Designing an antibody against a Xenorhabdus phosphopantetheine-binding protein

The binder, an antibody Fv, covered a largely helical surface of a Xenorhabdus phosphopantetheine-binding protein, where a patch of leucines and alanines lay among polar and charged side chains. All structures and binding effects described here were computed, not measured.

Target sequence, possibly a single domain: QETSFARESYVAPEGEVEEQMAALWSALLGIGQVGRHDDFFALGGHSLRAIRLINLVQQHFAVHIELSRLFRHSTLTDFSRQVLLAVLTNEFNSDELNELVSTRGENYE

Starting antibody: VH: QVQLQETGGGLVQPGASMKLSCKASGFSITNSSIYWVRQRPGQGLEWVAWINANNGNTDYNDKVKGRATITRDTSSNTAYLQMSSLTSEDTAVYYCARKRSGLEYWGQGTTVTVSS VL: DIVLTQTPLTLPVSPGQRATISCRASQSDDDDGDGLLQWYQQKPGQPPKLLVYWGPRLESGVPARFSGSGSGTDFTLTIHPVEPEDFATYFCQQDYDNALTFGGGTKLEIK

A model of the two together, with the target as the first chain:
Amino acid sequence: QETSFARESYVAPEGEVEEQMAALWSALLGIGQVGRHDDFFALGGHSLRAIRLINLVQQHFAVHIELSRLFRHSTLTDFSRQVLLAVLTNEFNSDELNELVSTRGENYE
Amino acid sequence: QVQLQETGGGLVQPGASMKLSCKASGFSITNSSIYWVRQRPGQGLEWVAWINANNGNTDYNDKVKGRATITRDTSSNTAYLQMSSLTSEDTAVYYCARKRSGLEYWGQGTTVTVSS
Amino acid sequence: DIVLTQTPLTLPVSPGQRATISCRASQSDDDDGDGLLQWYQQKPGQPPKLLVYWGPRLESGVPARFSGSGSGTDFTLTIHPVEPEDFATYFCQQDYDNALTFGGGTKLEIK
């Protein structure tokens, strides 16, 4: 009697970050399936779980991200975009600085 | 190639202190969570300490609170575990590890033997 | 705090058979731990190796004969079929904030 029927609002995660985020939310919240439009707090995420999610995201993606980003962007897809932005910003700061120094042909401070 | 290498183990007397090093290569510890996990002879794994190497936040197993300090030096890409007031219960192989989803990367371990 | 109890402590199996290792988490404080369960393999003289994380997810390079399952407080690592290189000790592990809890281990032995 176990239903595999997806809920009417289910839309599958799109792309690697959303897929990883869905797996993380599923494990953290103890639910079987997380769609891209699902809201963390509507799925049973409360403030303490939100703090734990931020810590896990920072560890997994090697980024820093403020808890307020989850409160303001609480669907899977919106929060995943915030995480992707944080990943790209971290890589941009490192890679772009190295490229800038290399383009000038010198190291600088 | 991600690698972690522990050093600083050896034979120590009860009541002494130790300082273990965990040198990372192939990645920057700056945005990493670094853990110390130990294993007593013939026994299981026990978490000792954690550091968020980005901001310096730490946490410790209750069994070592007050006598353990985990630190990092991002310029040398190294994390450290310092413990004081060592007893025979601290005899173990000490591993450092990097956590992403779980502990994906482990060093080979360094053995600390506390004996009279 | 969470206590992880693994059963059995020792599991004799023959190559080709199915091995099933259980990990049970205690009921925790008002807010359970992160609910994220990992499995590690450890061979003598080596560090542990991550096999499974966040419940059923396989770490890169881990053969598909390893599978994790379970939820809530009851979790299982299944190895099917058991290969000769799988005889080792297996640990479950769960997060609680930044703290880690390990199970006591299950030694998979040749029957």
């Amino acid at each position: 009697q176990e239903t595999s029927f997806a809920r009417e609002s289910y839309v599958a995660p799109e792309g690697e970050v959303e897929e990883q985020m869905a797996a993380l939310w599923s494990a953290l919240l103890g639910i079987g399936q997380v769609g891209r439009h699902d809201d963390f707090f509507a799925l049973g995420g409360h403030s303490l779980r939100a703090i734990r999610l931020i810590n896990l995201v920072q560890q997994h993606f090697a980024v820093h991200i403020e808890l307020s980003r989850l409160f303001r962007h609480s669907t899977l897809t919106d929060f995943s975009r915030q995480v992707l932005l944080a990943v790209l910003t971290n890589e941009f700061n490192s890679d772009e600085l190295n490229e800038l120094v290399s383009t000038r042909g010198e190291n600088y401070e | 190639q991600v690698q972690l290498q522990e050093t600083g183990g050896g034979l120590v007397q009860p009541g002494a202190s130790m300082k273990l090093s965990c040198k990372a290569s192939g990645f920057s510890i700056t945005n990493s969570s670094i853990y110390w996990v130990r294993q007593r002879p013939g026994q299981g794994l026990e978490w000792v300490a954690w550091i968020n190497a980005n901001n310096g936040n730490t946490d410790y197993n209750d069994k070592v609170k007050g006598r353990a300090t985990i630190t990092r030096d991002t310029s040398s890409n190294t994390a450290y575990l310092q413990m004081s007031s060592l007893t025979s219960e601290d005899t173990a192989v000490y591993y450092c590890a990097r956590k992403r989803s779980g502990l994906e990367y482990w060093g080979q371990g360094t053995t600390v033997t506390v004996s009279s | 705090d969470i206590v992880l109890t693994q059963t059995p402590l020792t599991l004799p199996v023959s190559p080709g058979q199915r091995a099933t290792i259980s990990c049970r988490a205690s009921q925790s404080d008002d807010d359970d731990g992160d609910g994220l369960l990992q499995w590690y393999q450890q061979k003598p003289g080596q560090p542990p190796k991550l096999l499974v994380y966040w419940g059923p997810r396989l770490e890169s390079g881990v053969p598909a004969r390893f599978s994790g399952s379970g939820s809530g407080t009851d979790f299982t690592l299944t190895i099917h079929p058991v290969e000769p290189e799988d005889f080792a000790t297996y640990f479950c592990q769960q997060d609680y904030d930044n703290a880690l809890t390990f199970g006591g281990g299950t030694k998979l032995e040749i029957k």

Antibody residues are marked HC (heavy chain) or LC (light chain) and numbered sequentially along each chain; unmarked residues belong to the target. At the start, LC L36 and LC W54 covered the nonpolar patch, while HC K99, HC R100 and HC S101 hydrogen-bonded to Q59 or H60.

1. The first design changed D to Y at LC position 34 (CDR-L1) and N to D at LC position 98 (CDR-L3), and was predicted to improve binding greatly. Where aspartate had touched only L28, tyrosine lay across L28, L29 and G30, with backbone hydrogen bonds to L28 and R52. A ring probably suited this nonpolar stretch better than a charge. LC D98 kept the hydrogen bond to Q59 and added one to N55, so either mutation may have contributed. Both were carried forward.

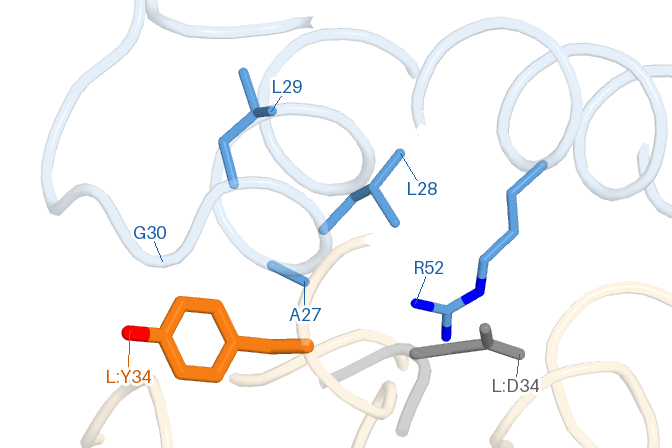
D to Y at LC position 34 near A27, L28, L29, G30 and R52, with the old binder laid onto the new pose, the old side chain gray, the new orange and the target blue. Here and below, any dashes link polar atoms that lie close in one sampled model; the discussion ignores those that don't recur across predictions.

2. With L to I at LC position 36 (CDR-L1) and P to S at LC position 56 (CDR-L2), the design came out ahead in the prediction. Isoleucine retained leucine's contacts with A27, L28 and L56 but not L24, while serine grazed A23 where proline had made no steady contact. HC R100 and LC Y53 settled against H60, suggesting a better overall fit. Both mutations joined the running best.

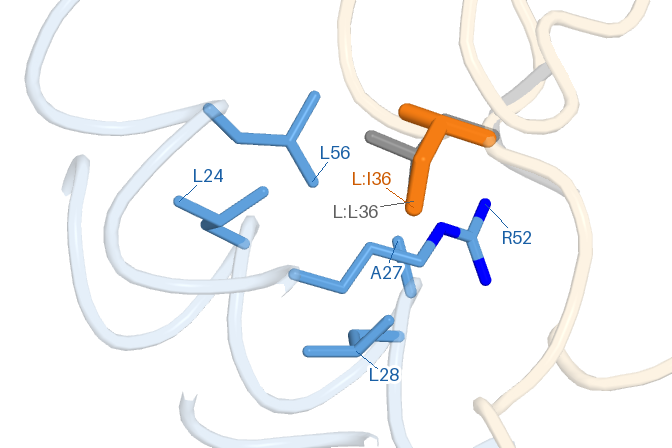
L to I at LC position 36 among L24, A27, L28, R52 and L56.

3. Combining R to F at HC position 100 (CDR-H3) with I to L at LC position 36 had a strongly negative predicted effect. Phenylalanine still touched H60 but could not replace arginine's hydrogen bond to its backbone. Leucine kept L56 and lost A27 and L28. Either loss could have mattered, and both mutations were discarded.

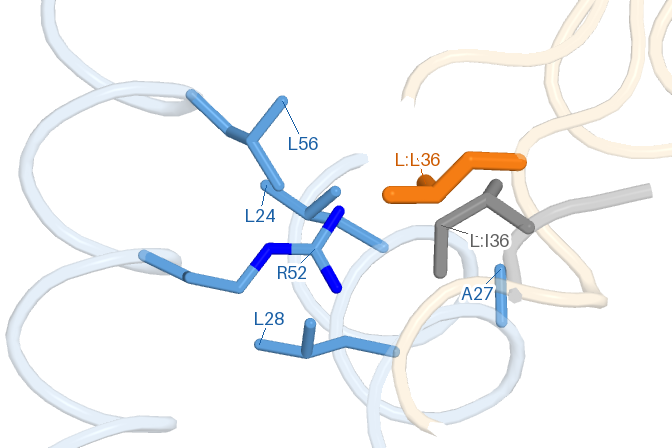
I to L at LC position 36, with L24, A27, L28, R52 and L56.

4. Changing D to N at LC position 31 (CDR-L1) was predicted to impair binding. Aspartate had brushed H46, L48 and R49, whereas asparagine found no steady partner, and LC Y34 lost its hold on L28. The negative charge may have helped position the loop near the target's arginines, and it was retained.

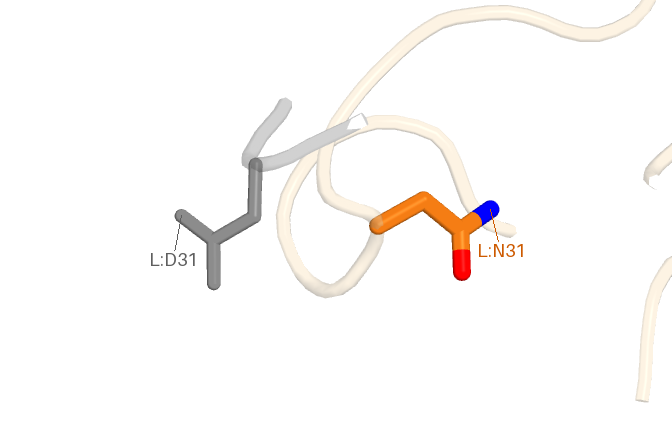
D to N at LC position 31, with the old binder laid onto the new pose.

5. A design with Y to F at LC position 34 and Y to S at LC position 53 (framework) came out far behind in the prediction and was dropped. Phenylalanine lacked the hydroxyl at the first site, and serine replaced a ring that had rested on H60 and hydrogen-bonded to Q20. No reliable pose emerged to show which change mattered.

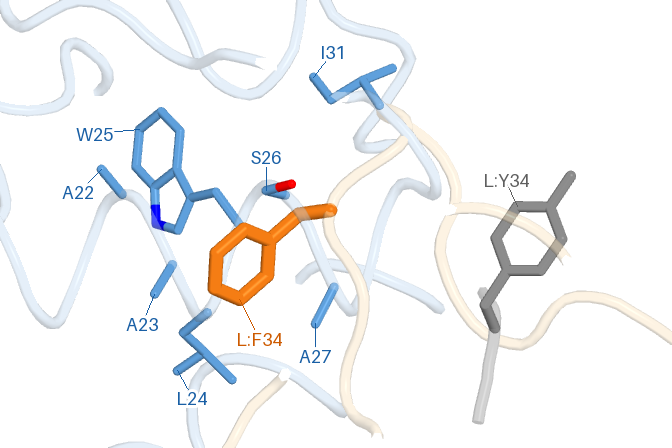
Y to F at LC position 34, with the variant laid onto the earlier pose and target residues A22 to A27 and I31 drawn.

6. The predicted effect of D to L at LC position 30 (CDR-L1) with Y to E at LC position 34 was strongly negative. Neither residue at LC position 30 made steady contact. Glutamate formed a salt bridge with R52 but gave up tyrosine's contacts from L28 to G30, apparently a poor exchange. The running best stood.

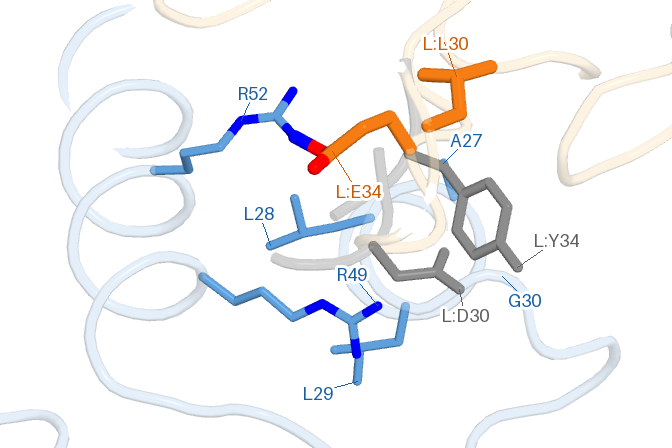
Y to E at LC position 34 and D to L at LC position 30, with A27 to G30, R49 and R52.

7. Together, S to I at HC position 101 (CDR-H3) and Y to T at LC position 34 were predicted to impair binding severely. They removed the serine that had hydrogen-bonded to H60 and the ring that had covered L28 to G30. The new pose was too uncertain to interpret, and neither was kept.

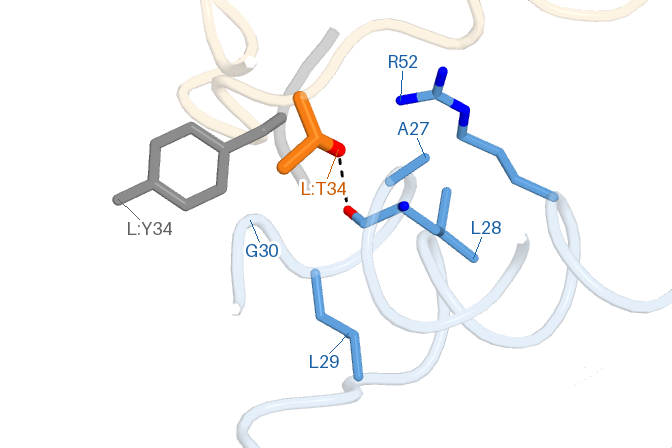
Y to T at LC position 34 beside A27 to G30 and R52.

8. On its own, I to W at LC position 36 left the design far behind in the prediction. Isoleucine had fitted among A27, L28 and L56, a space probably too small for tryptophan, although no dependable pose confirmed this. Isoleucine stayed.

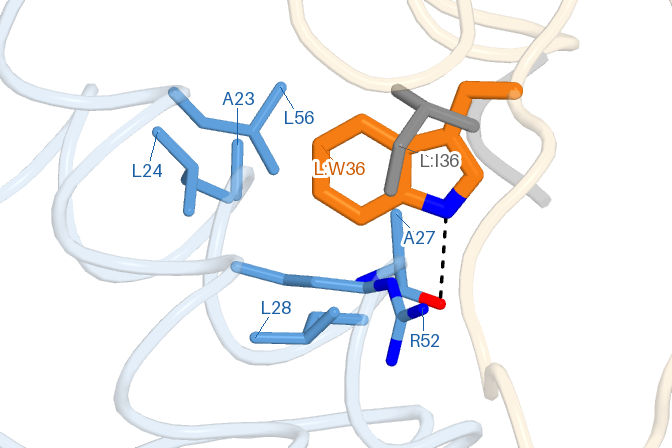
I to W at LC position 36 among A23, L24, A27, L28, R52 and L56.

9. Pairing D to Q at LC position 32 (CDR-L1) with S to V at LC position 56 left predicted binding essentially unchanged. Glutamine lost the contact with L48 but kept the hydrogen bond from its backbone to R52, which needed no particular side chain. Valine, like serine, only grazed A23. Neither was adopted.

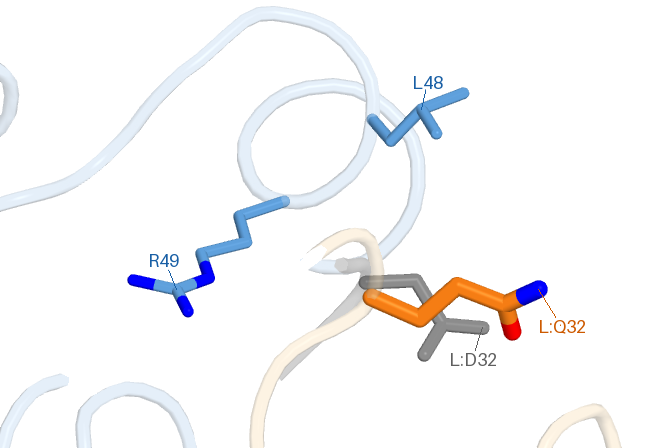
D to Q at LC position 32 near L48 and R49.

10. Mutating R to H at HC position 100 had a negative predicted effect. Arginine had lain against H60 and hydrogen-bonded to its backbone. Histidine, perhaps too short to do the same, merely brushed Q59 and H60, and was rejected.

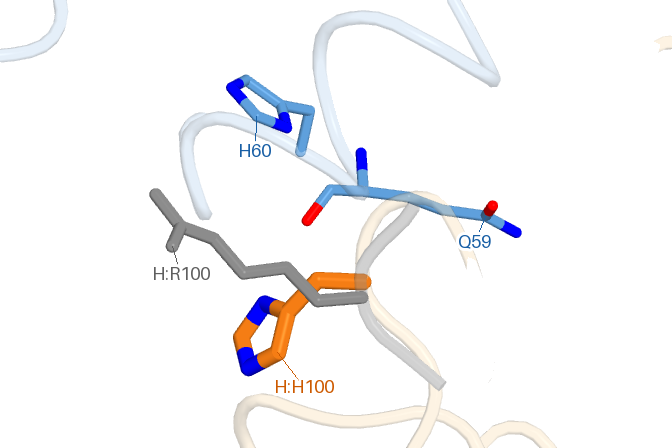
R to H at HC position 100 beside Q59 and H60.

11. The design carrying D to G at LC position 95 (CDR-L3) fell behind in the prediction. Aspartate's backbone hydrogen bond to R52 disappeared, as did the contacts between LC Y34 and L28. Glycine's flexibility may have unsettled the neighbouring loops despite new contacts elsewhere, and aspartate remained.

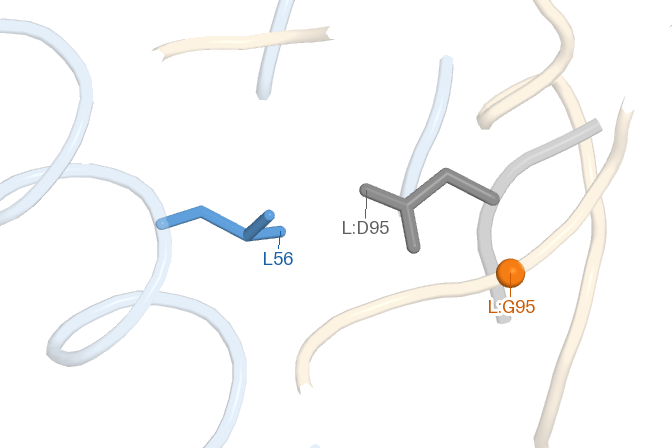
D to G at LC position 95, with L56.

12. Tried alone, R to F at HC position 100 was predicted to impair binding and was set aside. The ring touched H60 and R104 but, like histidine, lost the hydrogen bond to the H60 backbone. The penalty was smaller than in design 3, suggesting that leucine at LC position 36 had added to that loss.

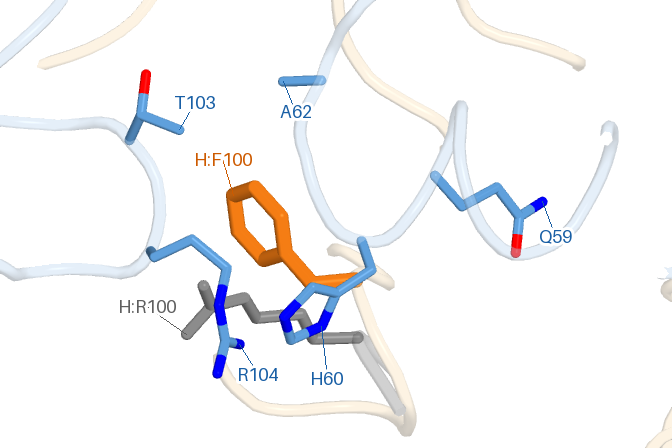
R to F at HC position 100 near Q59, H60, A62, T103 and R104.

13. For A to V at LC position 99 (CDR-L3), the predicted effect was positive. Neither residue touched the target steadily, so direct contact did not explain the gain. The adjacent LC D98 regained the hydrogen bond to N55 seen in design 1, perhaps because the branched valine steadied the loop. This became the running best.

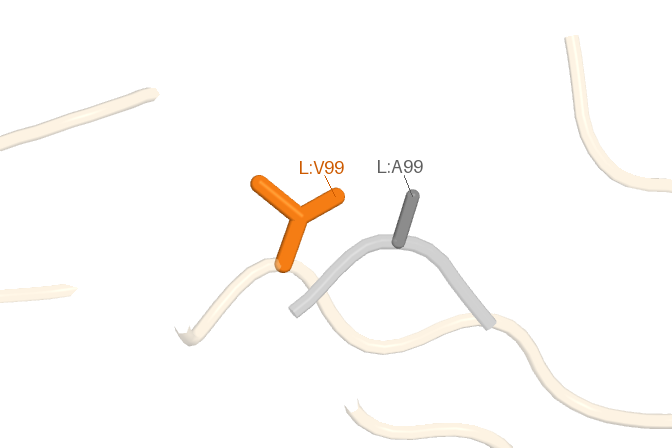
A to V at LC position 99.

14. Introducing Y to K at HC position 105 (CDR-H3) and W to D at LC position 54 (CDR-L2) put the design far behind in the prediction, without a trustworthy pose. The tyrosine had made no steady target contact, while the tryptophan had covered Q20, L24 and H60. Replacing that broad ring with a charge was the likelier cause, though it was not tested alone. Both were discarded.

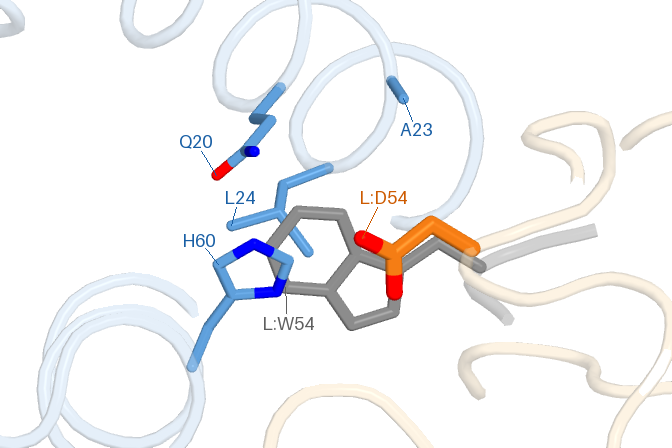
W to D at LC position 54 among Q20, A23, L24 and H60.

15. The mutations Y to Q at LC position 53 and D to K at LC position 98 were predicted to impair binding greatly. Tyrosine had engaged Q20 and H60, and aspartate had hydrogen-bonded to N55 and Q59. Losing the ring or reversing the charge could have been responsible, but the new contacts could not be modelled reliably. The running best was unchanged.

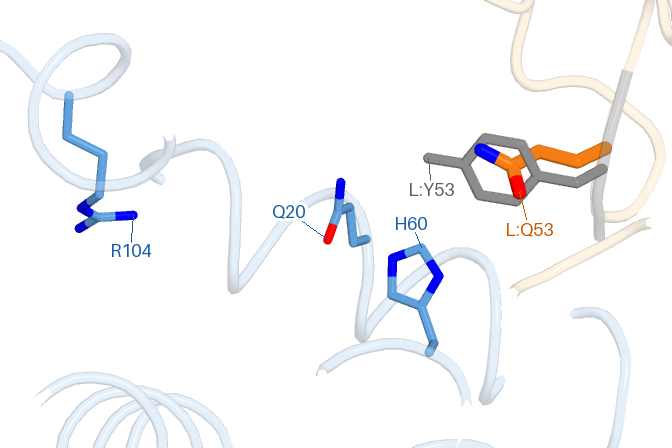
Y to Q at LC position 53 near Q20, H60 and R104.

16. Exchanging D to E at LC position 30 came out level in the prediction. Both residues hydrogen-bonded to R49 through their backbone, which probably made side-chain length unimportant. Aspartate was kept.

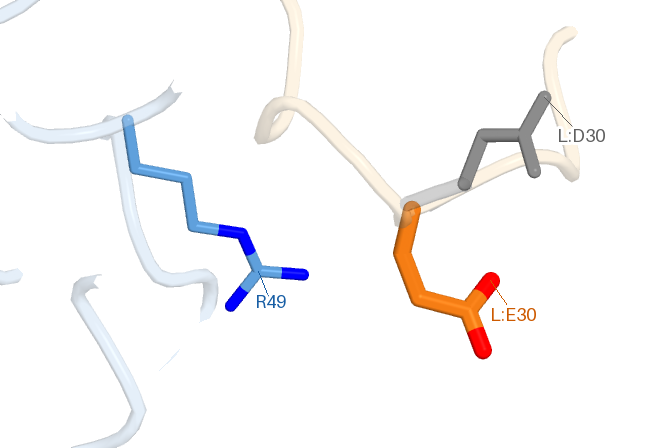
D to E at LC position 30 beside R49.

Design 13 was the best overall, far ahead of the start in predicted binding and with a confidently modelled interface. Its new residues were LC Y34, LC I36, LC S56, LC D98 and LC V99.

Final antibody: VH: QVQLQETGGGLVQPGASMKLSCKASGFSITNSSIYWVRQRPGQGLEWVAWINANNGNTDYNDKVKGRATITRDTSSNTAYLQMSSLTSEDTAVYYCARKRSGLEYWGQGTTVTVSS VL: DIVLTQTPLTLPVSPGQRATISCRASQSDDDDGYGILQWYQQKPGQPPKLLVYWGSRLESGVPARFSGSGSGTDFTLTIHPVEPEDFATYFCQQDYDDVLTFGGGTKLEIK

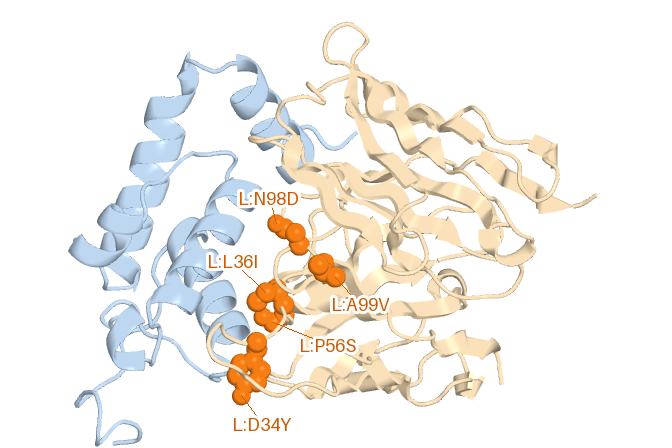
The final complex, with the target pale blue, the binder pale orange and side chains that differ from the start as orange spheres.

The predictions favored well-fitted cover for the target's nonpolar patch: tyrosine at LC position 34 over L28 to G30, a medium-sized branched residue at LC position 36, and aromatic rings at LC positions 53 and 54 near Q20 and H60. The evidence for these rings came only from paired mutations.

Around the patch, they favored polar partners: arginine at HC position 100 for the H60 backbone, aspartates at LC positions 31 and 95 near R49 and R52, and probably serine at HC position 101 for H60 and aspartate at LC position 98 for N55 and Q59. Valine at LC position 99 appeared to help indirectly, while LC positions 30, 32 and 56 tolerated modest changes. The predictions argued against removing the interface rings, crowding LC position 36, placing glycine at LC position 95, or trading HC R100 for a ring.